# A nanobody against the helical face of prefoldin subunit alpha

The site on prefoldin subunit alpha from Methanosarcinaceae posed a problem of mixed chemistry. Its helices placed leucine, isoleucine and methionine side chains among charged and polar ones, so a nanobody had to cover greasy surface without burying a charge unpaired. All structures and binding outcomes here were computed, and none was measured.

Target sequence: MAEVSEEIRNLAARHQEFQRQAEALRQEMSMVQASIASCDQAIATINELKAASEAGRAAETMVPVGFGSYVYAEVKNPDKVVVNLGAGFSAEETAEAAVETLNRRKEQLTKILEQMNASLTKIAQGMQALETEAAKIQPGQA

Starting nanobody: DVQLQESGGGLVQAGGSLRLSCAASGSISDLGVMGWWRQAPGKEREFVARILLGDFIFLADSVKGRFTISIDSAENTLALQMNRLKPEDTAVYYCFAYAEEFYWGQGTQVTVSS

Predicted complex (target, then binder):
Amino acid sequence: MAEVSEEIRNLAARHQEFQRQAEALRQEMSMVQASIASCDQAIATINELKAASEAGRAAETMVPVGFGSYVYAEVKNPDKVVVNLGAGFSAEETAEAAVETLNRRKEQLTKILEQMNASLTKIAQGMQALETEAAKIQPGQA
Amino acid sequence: DVQLQESGGGLVQAGGSLRLSCAASGSISDLGVMGWWRQAPGKEREFVARILLGDFIFLADSVKGRFTISIDSAENTLALQMNRLKPEDTAVYYCFAYAEEFYWGQGTQVTVSS
């Protein structure tokens, strides 16, 4: 009787830990996805501004000023982009180099996201195994 | 397999500061995601801060402007600087990392008195 009660508590604790891990993982995955989208948006903006400038058009964009409000601005030199290089360092790069840096970071984030998807599958399988084991101890409680 | 160990917790008055550290058994530069979660008594564990790829910093709304997260490569640690602490920040703080799997530390208690 005491051994069965301890086994049930151990299974419940392990299942609860998997639930916490899955919740944390889903939250982290959502944020990685948002970071990938942010890279794509930066790349698109840089390319659009450079293309406008090369065509002799004004390289215009909207600059946020807070509270969801923007002002229109003309980008004076769209081939000068300040990019985050990692480890707290930023550097000024050409538009082409900046896009290469952003694509490389997007590839890194995509790989992490793929690994996180695989981890979530493993957690789901682990939770199912614990539920099956618990049903053997308490079949009427499924 | 990554082992994480938190330190720096303790008792502090409201308005005070604490700095938490998280030591990793492997190179911290090999970890794609690192950060902090916390669990207050009787509540579920909640997100506090994270760094992706050593660069992308995210903070929970409740701690923005008060907490700072950073990596100390020389000491191979992740740090959480907590300023202007409130009683609501009282919790066990857990370091986490993701490197193909989630890794969690044992937690360090932070208690903020009125």
């Amino acid at each position: 009787m005491a051994e069965v009660s301890e086994e049930i508590r151990n299974l419940a604790a392990r299942h609860q830990e998997f639930q916490r891990q899955a919740e944390a993982l889903r939250q982290e995955m959502s944020m990685v996805q948002a970071s990938i989208a942010s890279c794509d948006q930066a790349i698109a903006t840089i390319n659009e501004l450079k293309a406008a400038s090369e065509a002799g058009r004004a390289a215009e964009t909207m600059v946020p000023v807070g509270f969801g409000s923007y002002v229109y601005a003309e980008v004076k030199n769209p081939d000068k982009v300040v990019v985050n290089l990692g480890a707290g360092f930023s550097a000024e790069e050409t538009a082409e180099a900046a896009v290469e840096t952003l694509n490389r970071r997007k590839e890194q984030l995509t790989k992490i996201l793929e690994q996180m998807n695989a981890s979530l599958t493993k957690i789901a399988q682990g939770m199912q195994a614990l539920e099956t084991e618990a049903a053997k101890i308490q079949p009427g409680q499924a | 397999d990554v082992q994480l160990q938190e330190s720096g917790g303790g008792l502090v008055q409201a308005g005070g500061s604490l700095r938490l550290s998280c030591a990793a058994s492997g190179s911290i530069s090999d970890l794609g995601v690192m950060g902090w979660w916390r669990q207050a008594p009787g509540k579920e564990r909640e997100f506090v801060a994270r760094i992706l790829l050593g660069d992308f910093i995210f903070l929970a709304d409740s701690v923005k402007g008060r907490f700072t997260i950073s990596i100390d490569s020389a000491e191979n640690t992740l740090a959480l600087q907590m300023n202007r602490l409130k009683p609501e920040d009282t919790a066990v703080y857990y370091c986490f990392a993701y490197a193909e799997e989630f890794y969690w530390g044992q937690g360090t208690q932070v208690t903020v008195s009125s």

Residues are numbered sequentially along each chain, without an antibody numbering scheme. Each candidate was made from, and compared with, the incumbent, the best design up to that point.

## CDR1 and CDR2 against the helices

The first candidate evaluated was V33M, and it was predicted to be a far looser binder than the incumbent. The binder's V33, in CDR1, had only grazed target E28, I112 and M116. With methionine, no reliable complex emerged, perhaps because the longer chain lacked room.

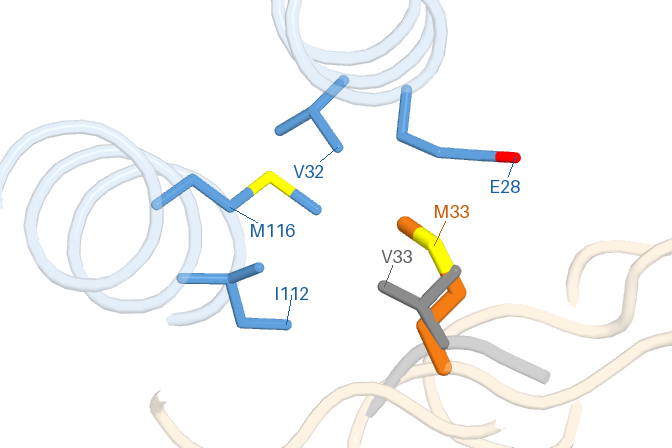
V33M near target E28, V32, I112 and M116, with the old side chain gray, the new one orange and target residues blue. Dashes in these pictures mark polar contacts in a single prediction; the text counts only contacts that most of the models share.

Carrying G54D, the binder formed a much weaker predicted interaction. This CDR2 glycine had sat just within reach of target loop residue A87, and the aspartate variant could not be placed with confidence. The turn may have needed glycine's backbone freedom, though the contacts did not show this.

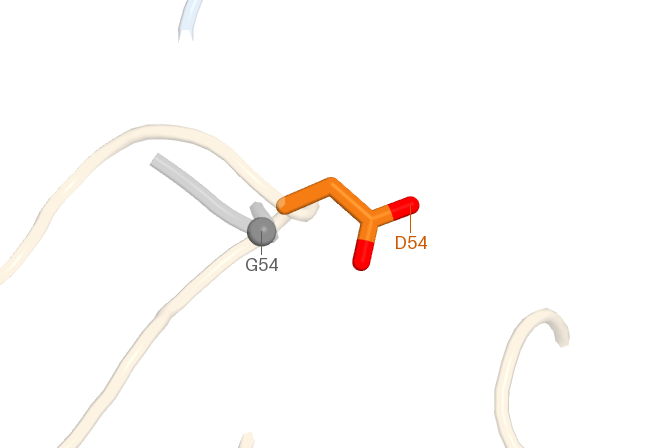
G54D, with no target residue close enough to be drawn.

The R50Y variant was assessed next, and its computed binding fell far below the incumbent's. The CDR2 arginine had lain against target E28 and M31 and formed a salt bridge with E28. Tyrosine gave no trustworthy pose, plausibly because a rigid, neutral ring could not pair with that carboxylate in the same way.

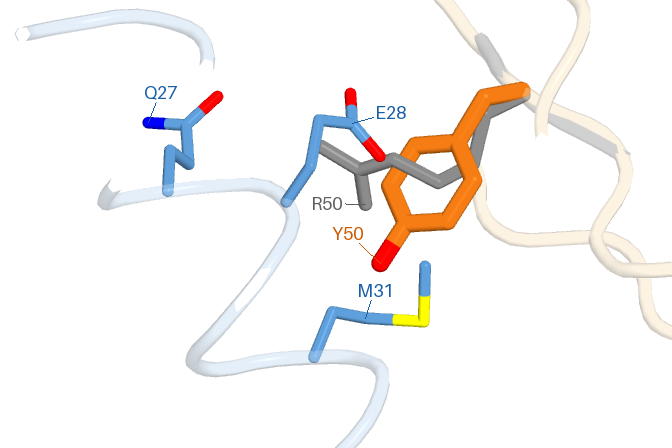
R50Y laid onto the earlier pose, beside target Q27, E28 and M31.

The predicted verdict on L53G was sharply reduced binding. The CDR2 leucine had rested on target Q108 and L109, and without it the binding mode was uncertain. Glycine probably both uncovered that surface and loosened the loop.

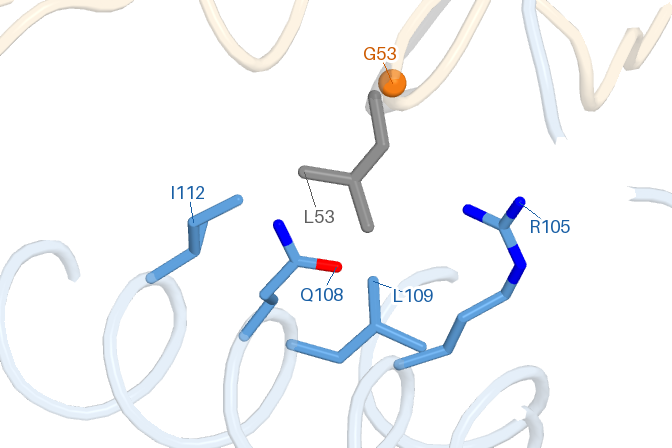
L53G laid onto the earlier pose, near target R105, Q108, L109 and I112.

Together, R50Y and L52T made the binder much worse in the prediction. They removed the arginine paired with target E28 and the CDR2 leucine touching target V32 and L109, and no dependable pose remained. R50Y had done as badly alone, so the threonine's effect could not be read.

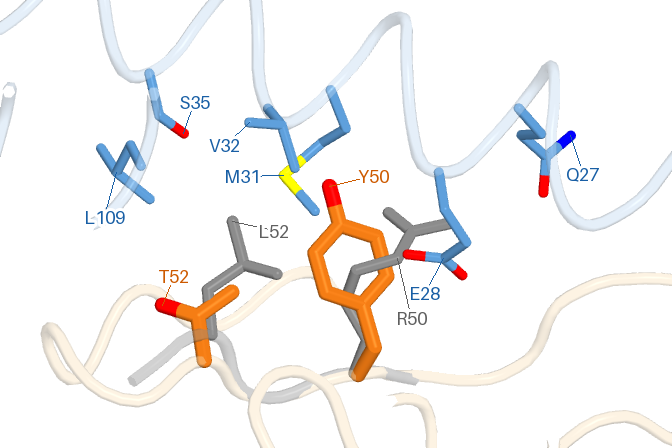
R50Y and L52T laid onto the earlier pose, near target E28, M31, V32 and L109.

The candidate combining L53Y and F96K was modelled as a far looser binder. Its L53 had met target Q108 and L109, and F96, at the base of CDR3, had met target E28. Lysine might have paired with that glutamate, but no convincing complex formed, and neither edit could be singled out.

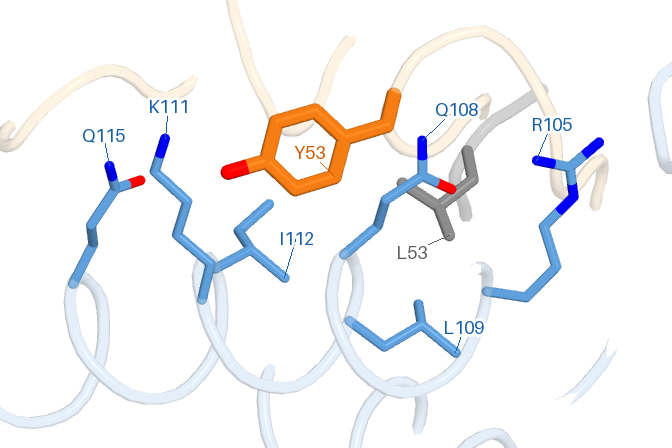
L53Y beside target Q108, L109, K111 and I112.

With F58Q, the expected interaction was weaker than the incumbent's. Both phenylalanine and glutamine at this CDR2 position touched target M31. The loss probably lay in the quality of that contact, since an aromatic ring suits methionine's polarizable side chain better than an amide does.

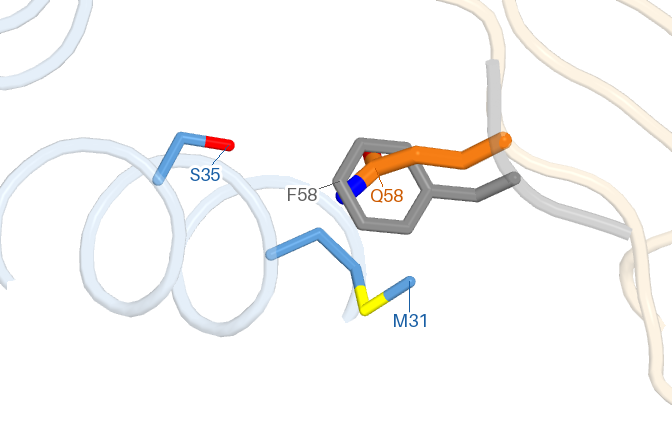
F58Q beside target M31 and S35.

## The CDR3 patch and the CDR2 contacts

For the Y98F variant, predicted binding was stronger, and it became the incumbent. The CDR3 tyrosine had nestled against target L25, Q115, M116 and S119, hydrogen bonding to S119 and to the backbone of Q115 and M116. Phenylalanine kept the packing without those bonds. The binder also lost L52's contact with target V32 and E100's backbone hydrogen bond to target S119. The hydroxyl may have cost more to bury than its bonds repaid.

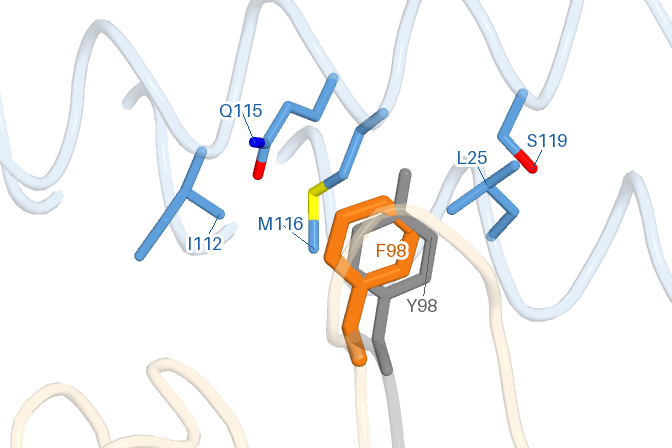
Y98F among target L25, I112, Q115, M116 and S119.

The computed verdict on R50L with F98Y was reduced binding. Leucine touched target E28 and M31 but gave up the salt bridge, while tyrosine regained hydrogen bonds to target S119 and the Q115 backbone. New contacts, including one between the backbones of binder G54 and target A87, did not compensate. Since F98Y undid the previous gain, the leucine's own cost was unclear.

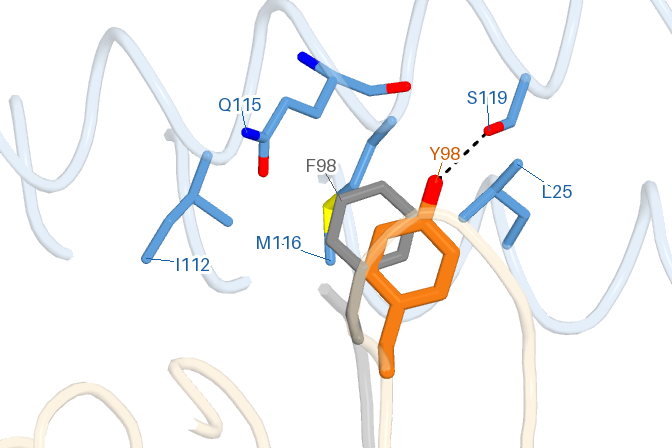
F98Y among target L25, I112, Q115, M116 and S119.

The pair F58W and F98V left predicted binding about unchanged, and the incumbent stayed. The pose, however, was different: the binder's residue 58 moved from target M31 to L120 and A124, and residue 98 left the patch around target L25 for H15. The tie therefore said little about either side chain at the original site.

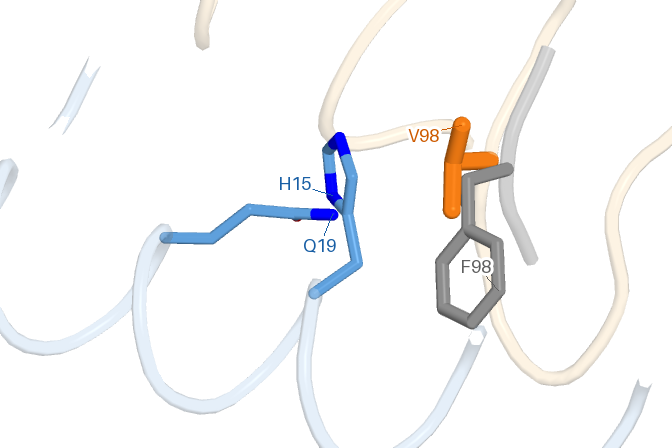
F98V near target H15 and Q19, with the old binder laid onto the new pose.

Evaluating L52S gave a far looser predicted binder. The incumbent's L52 had leaned on target L109, and serine left the complex poorly defined. A small, polar side chain probably could not cover this nonpolar stretch of helix.

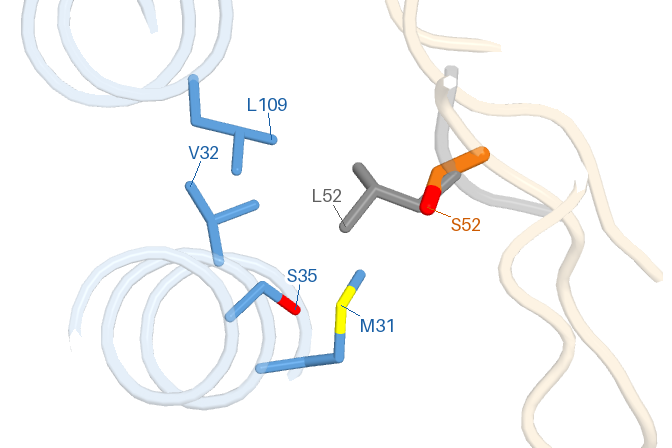
L52S laid onto the earlier pose, near target M31, V32, S35 and L109.

Carrying D55E, the binder roughly matched the incumbent's computed interaction, and the edit was not kept. Either acid at this CDR2 position touched target G86 and formed a salt bridge with target R105. Glutamate added a backbone hydrogen bond with target A87 to no clear benefit, suggesting that the site tolerated either length.

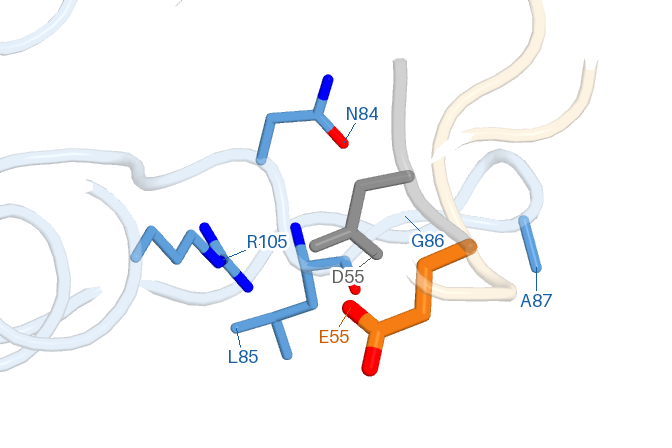
D55E beside target N84, G86, A87 and R105.

When the F98W variant was assessed, its predicted binding was much weaker. Phenylalanine had fitted among target L25, Q115, M116 and S119, whereas tryptophan yielded no credible pose. The double ring was probably too large for this space between the helices.

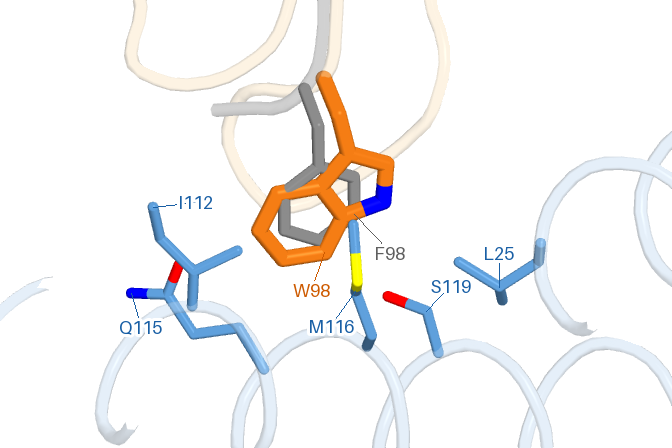
F98W among target L25, I112, Q115, M116 and S119.

The modelled verdict on F102L was improved binding, and this candidate became the incumbent. The CDR3 phenylalanine had touched target A24 and E28. Leucine contacted target Q21, A24 and L25, and its backbone hydrogen bonded to Q21. The smaller side chain may have let the loop settle closer to the helix.

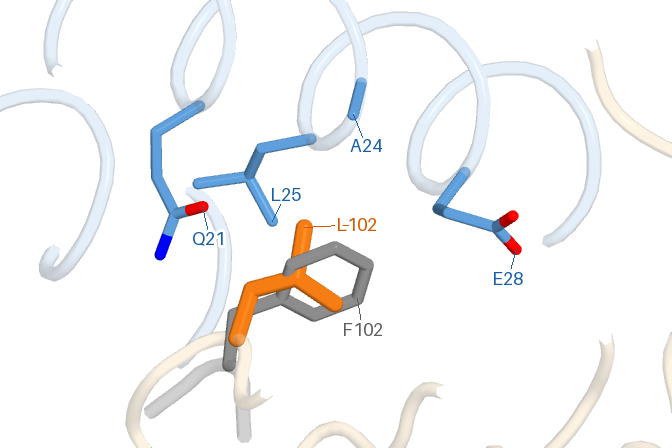
F102L beside target Q21, A24, L25 and E28.

## The central contacts and their rim

R50I and G54A together made the binder far worse by prediction. The pose changed, with isoleucine meeting target Q115 where arginine had engaged target E28 and M31. Alanine had no lasting contact, where glycine had brushed target G86 and A87. Losing the salt bridge or stiffening the turn could each have contributed.

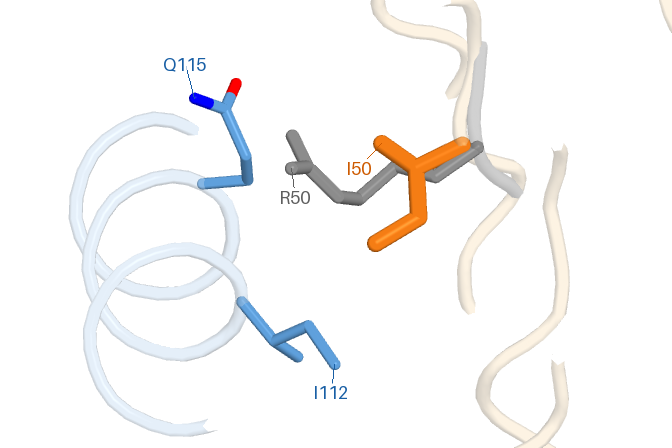
R50I near target I112 and Q115, with the old binder laid onto the new pose.

The candidate with G32M and F98L was a much looser binder in the model. In CDR1, methionine reached target I112 and Q115, where glycine had only skimmed I112. Leucine kept target Q115 and M116 but lost L25, I112 and S119. Binder R45 gained a salt bridge with target E17, while binder L102 lost its hydrogen bond to target Q21. Crowding at 32 and underfilling at 98 were both plausible causes.

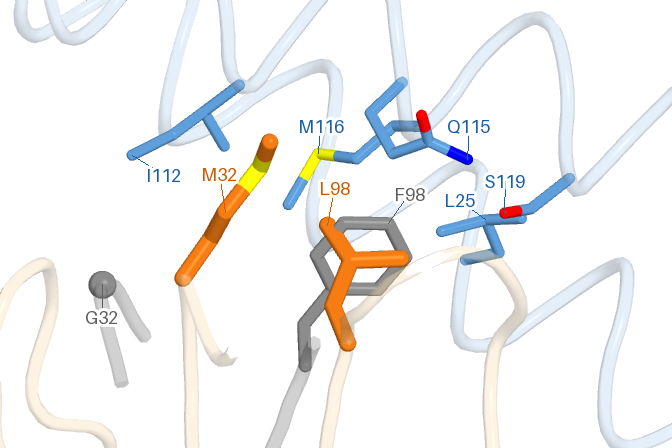
F98L and G32M near target L25, I112, Q115, M116 and S119.

With L52I and F96S, the binder formed a stronger predicted interaction and became the incumbent. The binder's residue 52 shifted from target V32 and L109 to M31 and V32, while its F56 gained target S35 and L109. Serine gave up phenylalanine's contact with target E28, and binder W37 lost a hydrogen bond to that glutamate. Better CDR2 packing or more room around E28 could explain the gain, but neither edit was tested alone.

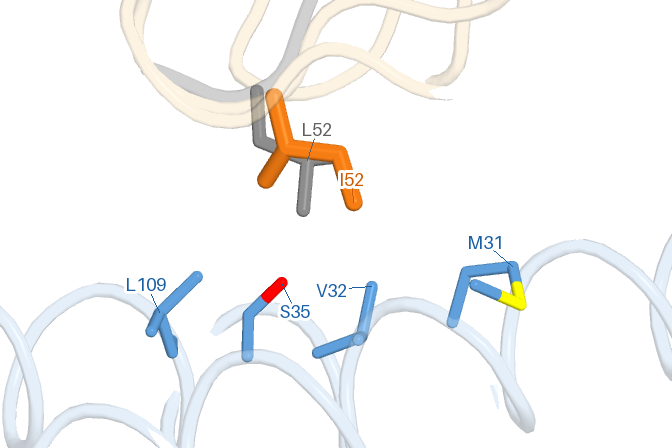
L52I beside target M31, V32, S35 and L109.

The E100D variant had computed binding on par with the incumbent's and was not adopted. Both acids at this CDR3 position made only glancing contact with target Q115 and S119, so shortening the side chain apparently changed little.

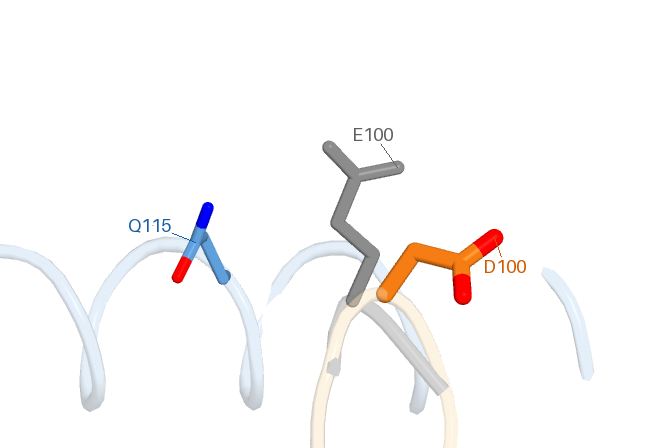
E100D beside target Q115.

## What the predictions favor at this site

The best design carried L52I, F96S, Y98F and F102L. It had a confidently modelled interface and was predicted to bind far better than the starting nanobody.

Final sequence: DVQLQESGGGLVQAGGSLRLSCAASGSISDLGVMGWWRQAPGKEREFVARIILGDFIFLADSVKGRFTISIDSAENTLALQMNRLKPEDTAVYYCSAFAEELYWGQGTQVTVSS

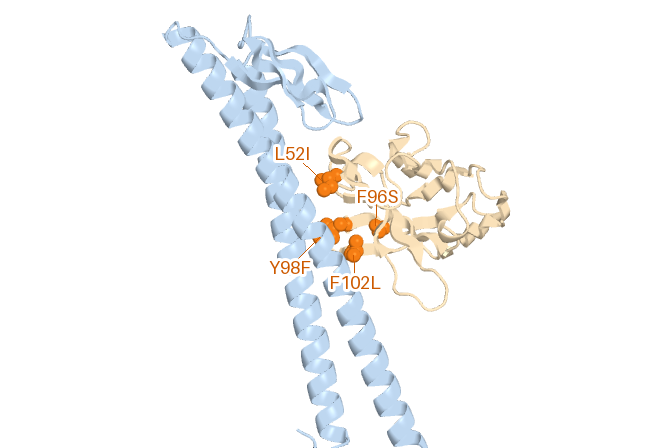
The final complex, with the target pale blue, the binder pale orange and side chains that differ from the start as orange spheres.

The predictions favored closely fitted nonpolar side chains flanked by paired charges. In CDR3, phenylalanine at 98 suited the patch formed by target L25, I112, Q115, M116 and S119, and leucine at 102 suited target Q21 and A24. Framework residues W37 and W104 also covered target A24, though neither was varied.

In CDR2, the favored arrangement put a branched aliphatic residue at 52 against target M31 and V32, leucine at 53 against target Q108 and L109, and phenylalanine at 58 over target M31. Binder R50 paired with target E28, and every candidate lacking it was predicted to bind worse, although only tyrosine was tried alone. Either acid at 55 served to meet target R105, and either was tolerated at 100.

The predictions argued against extra bulk at 33 or 98, aspartate in place of the glycine at 54, a stripped side chain at 53, and polar replacements at 52 or 58. They also cautioned against adding hydrogen bonds for their own sake, since the favored residue at 98 did without them.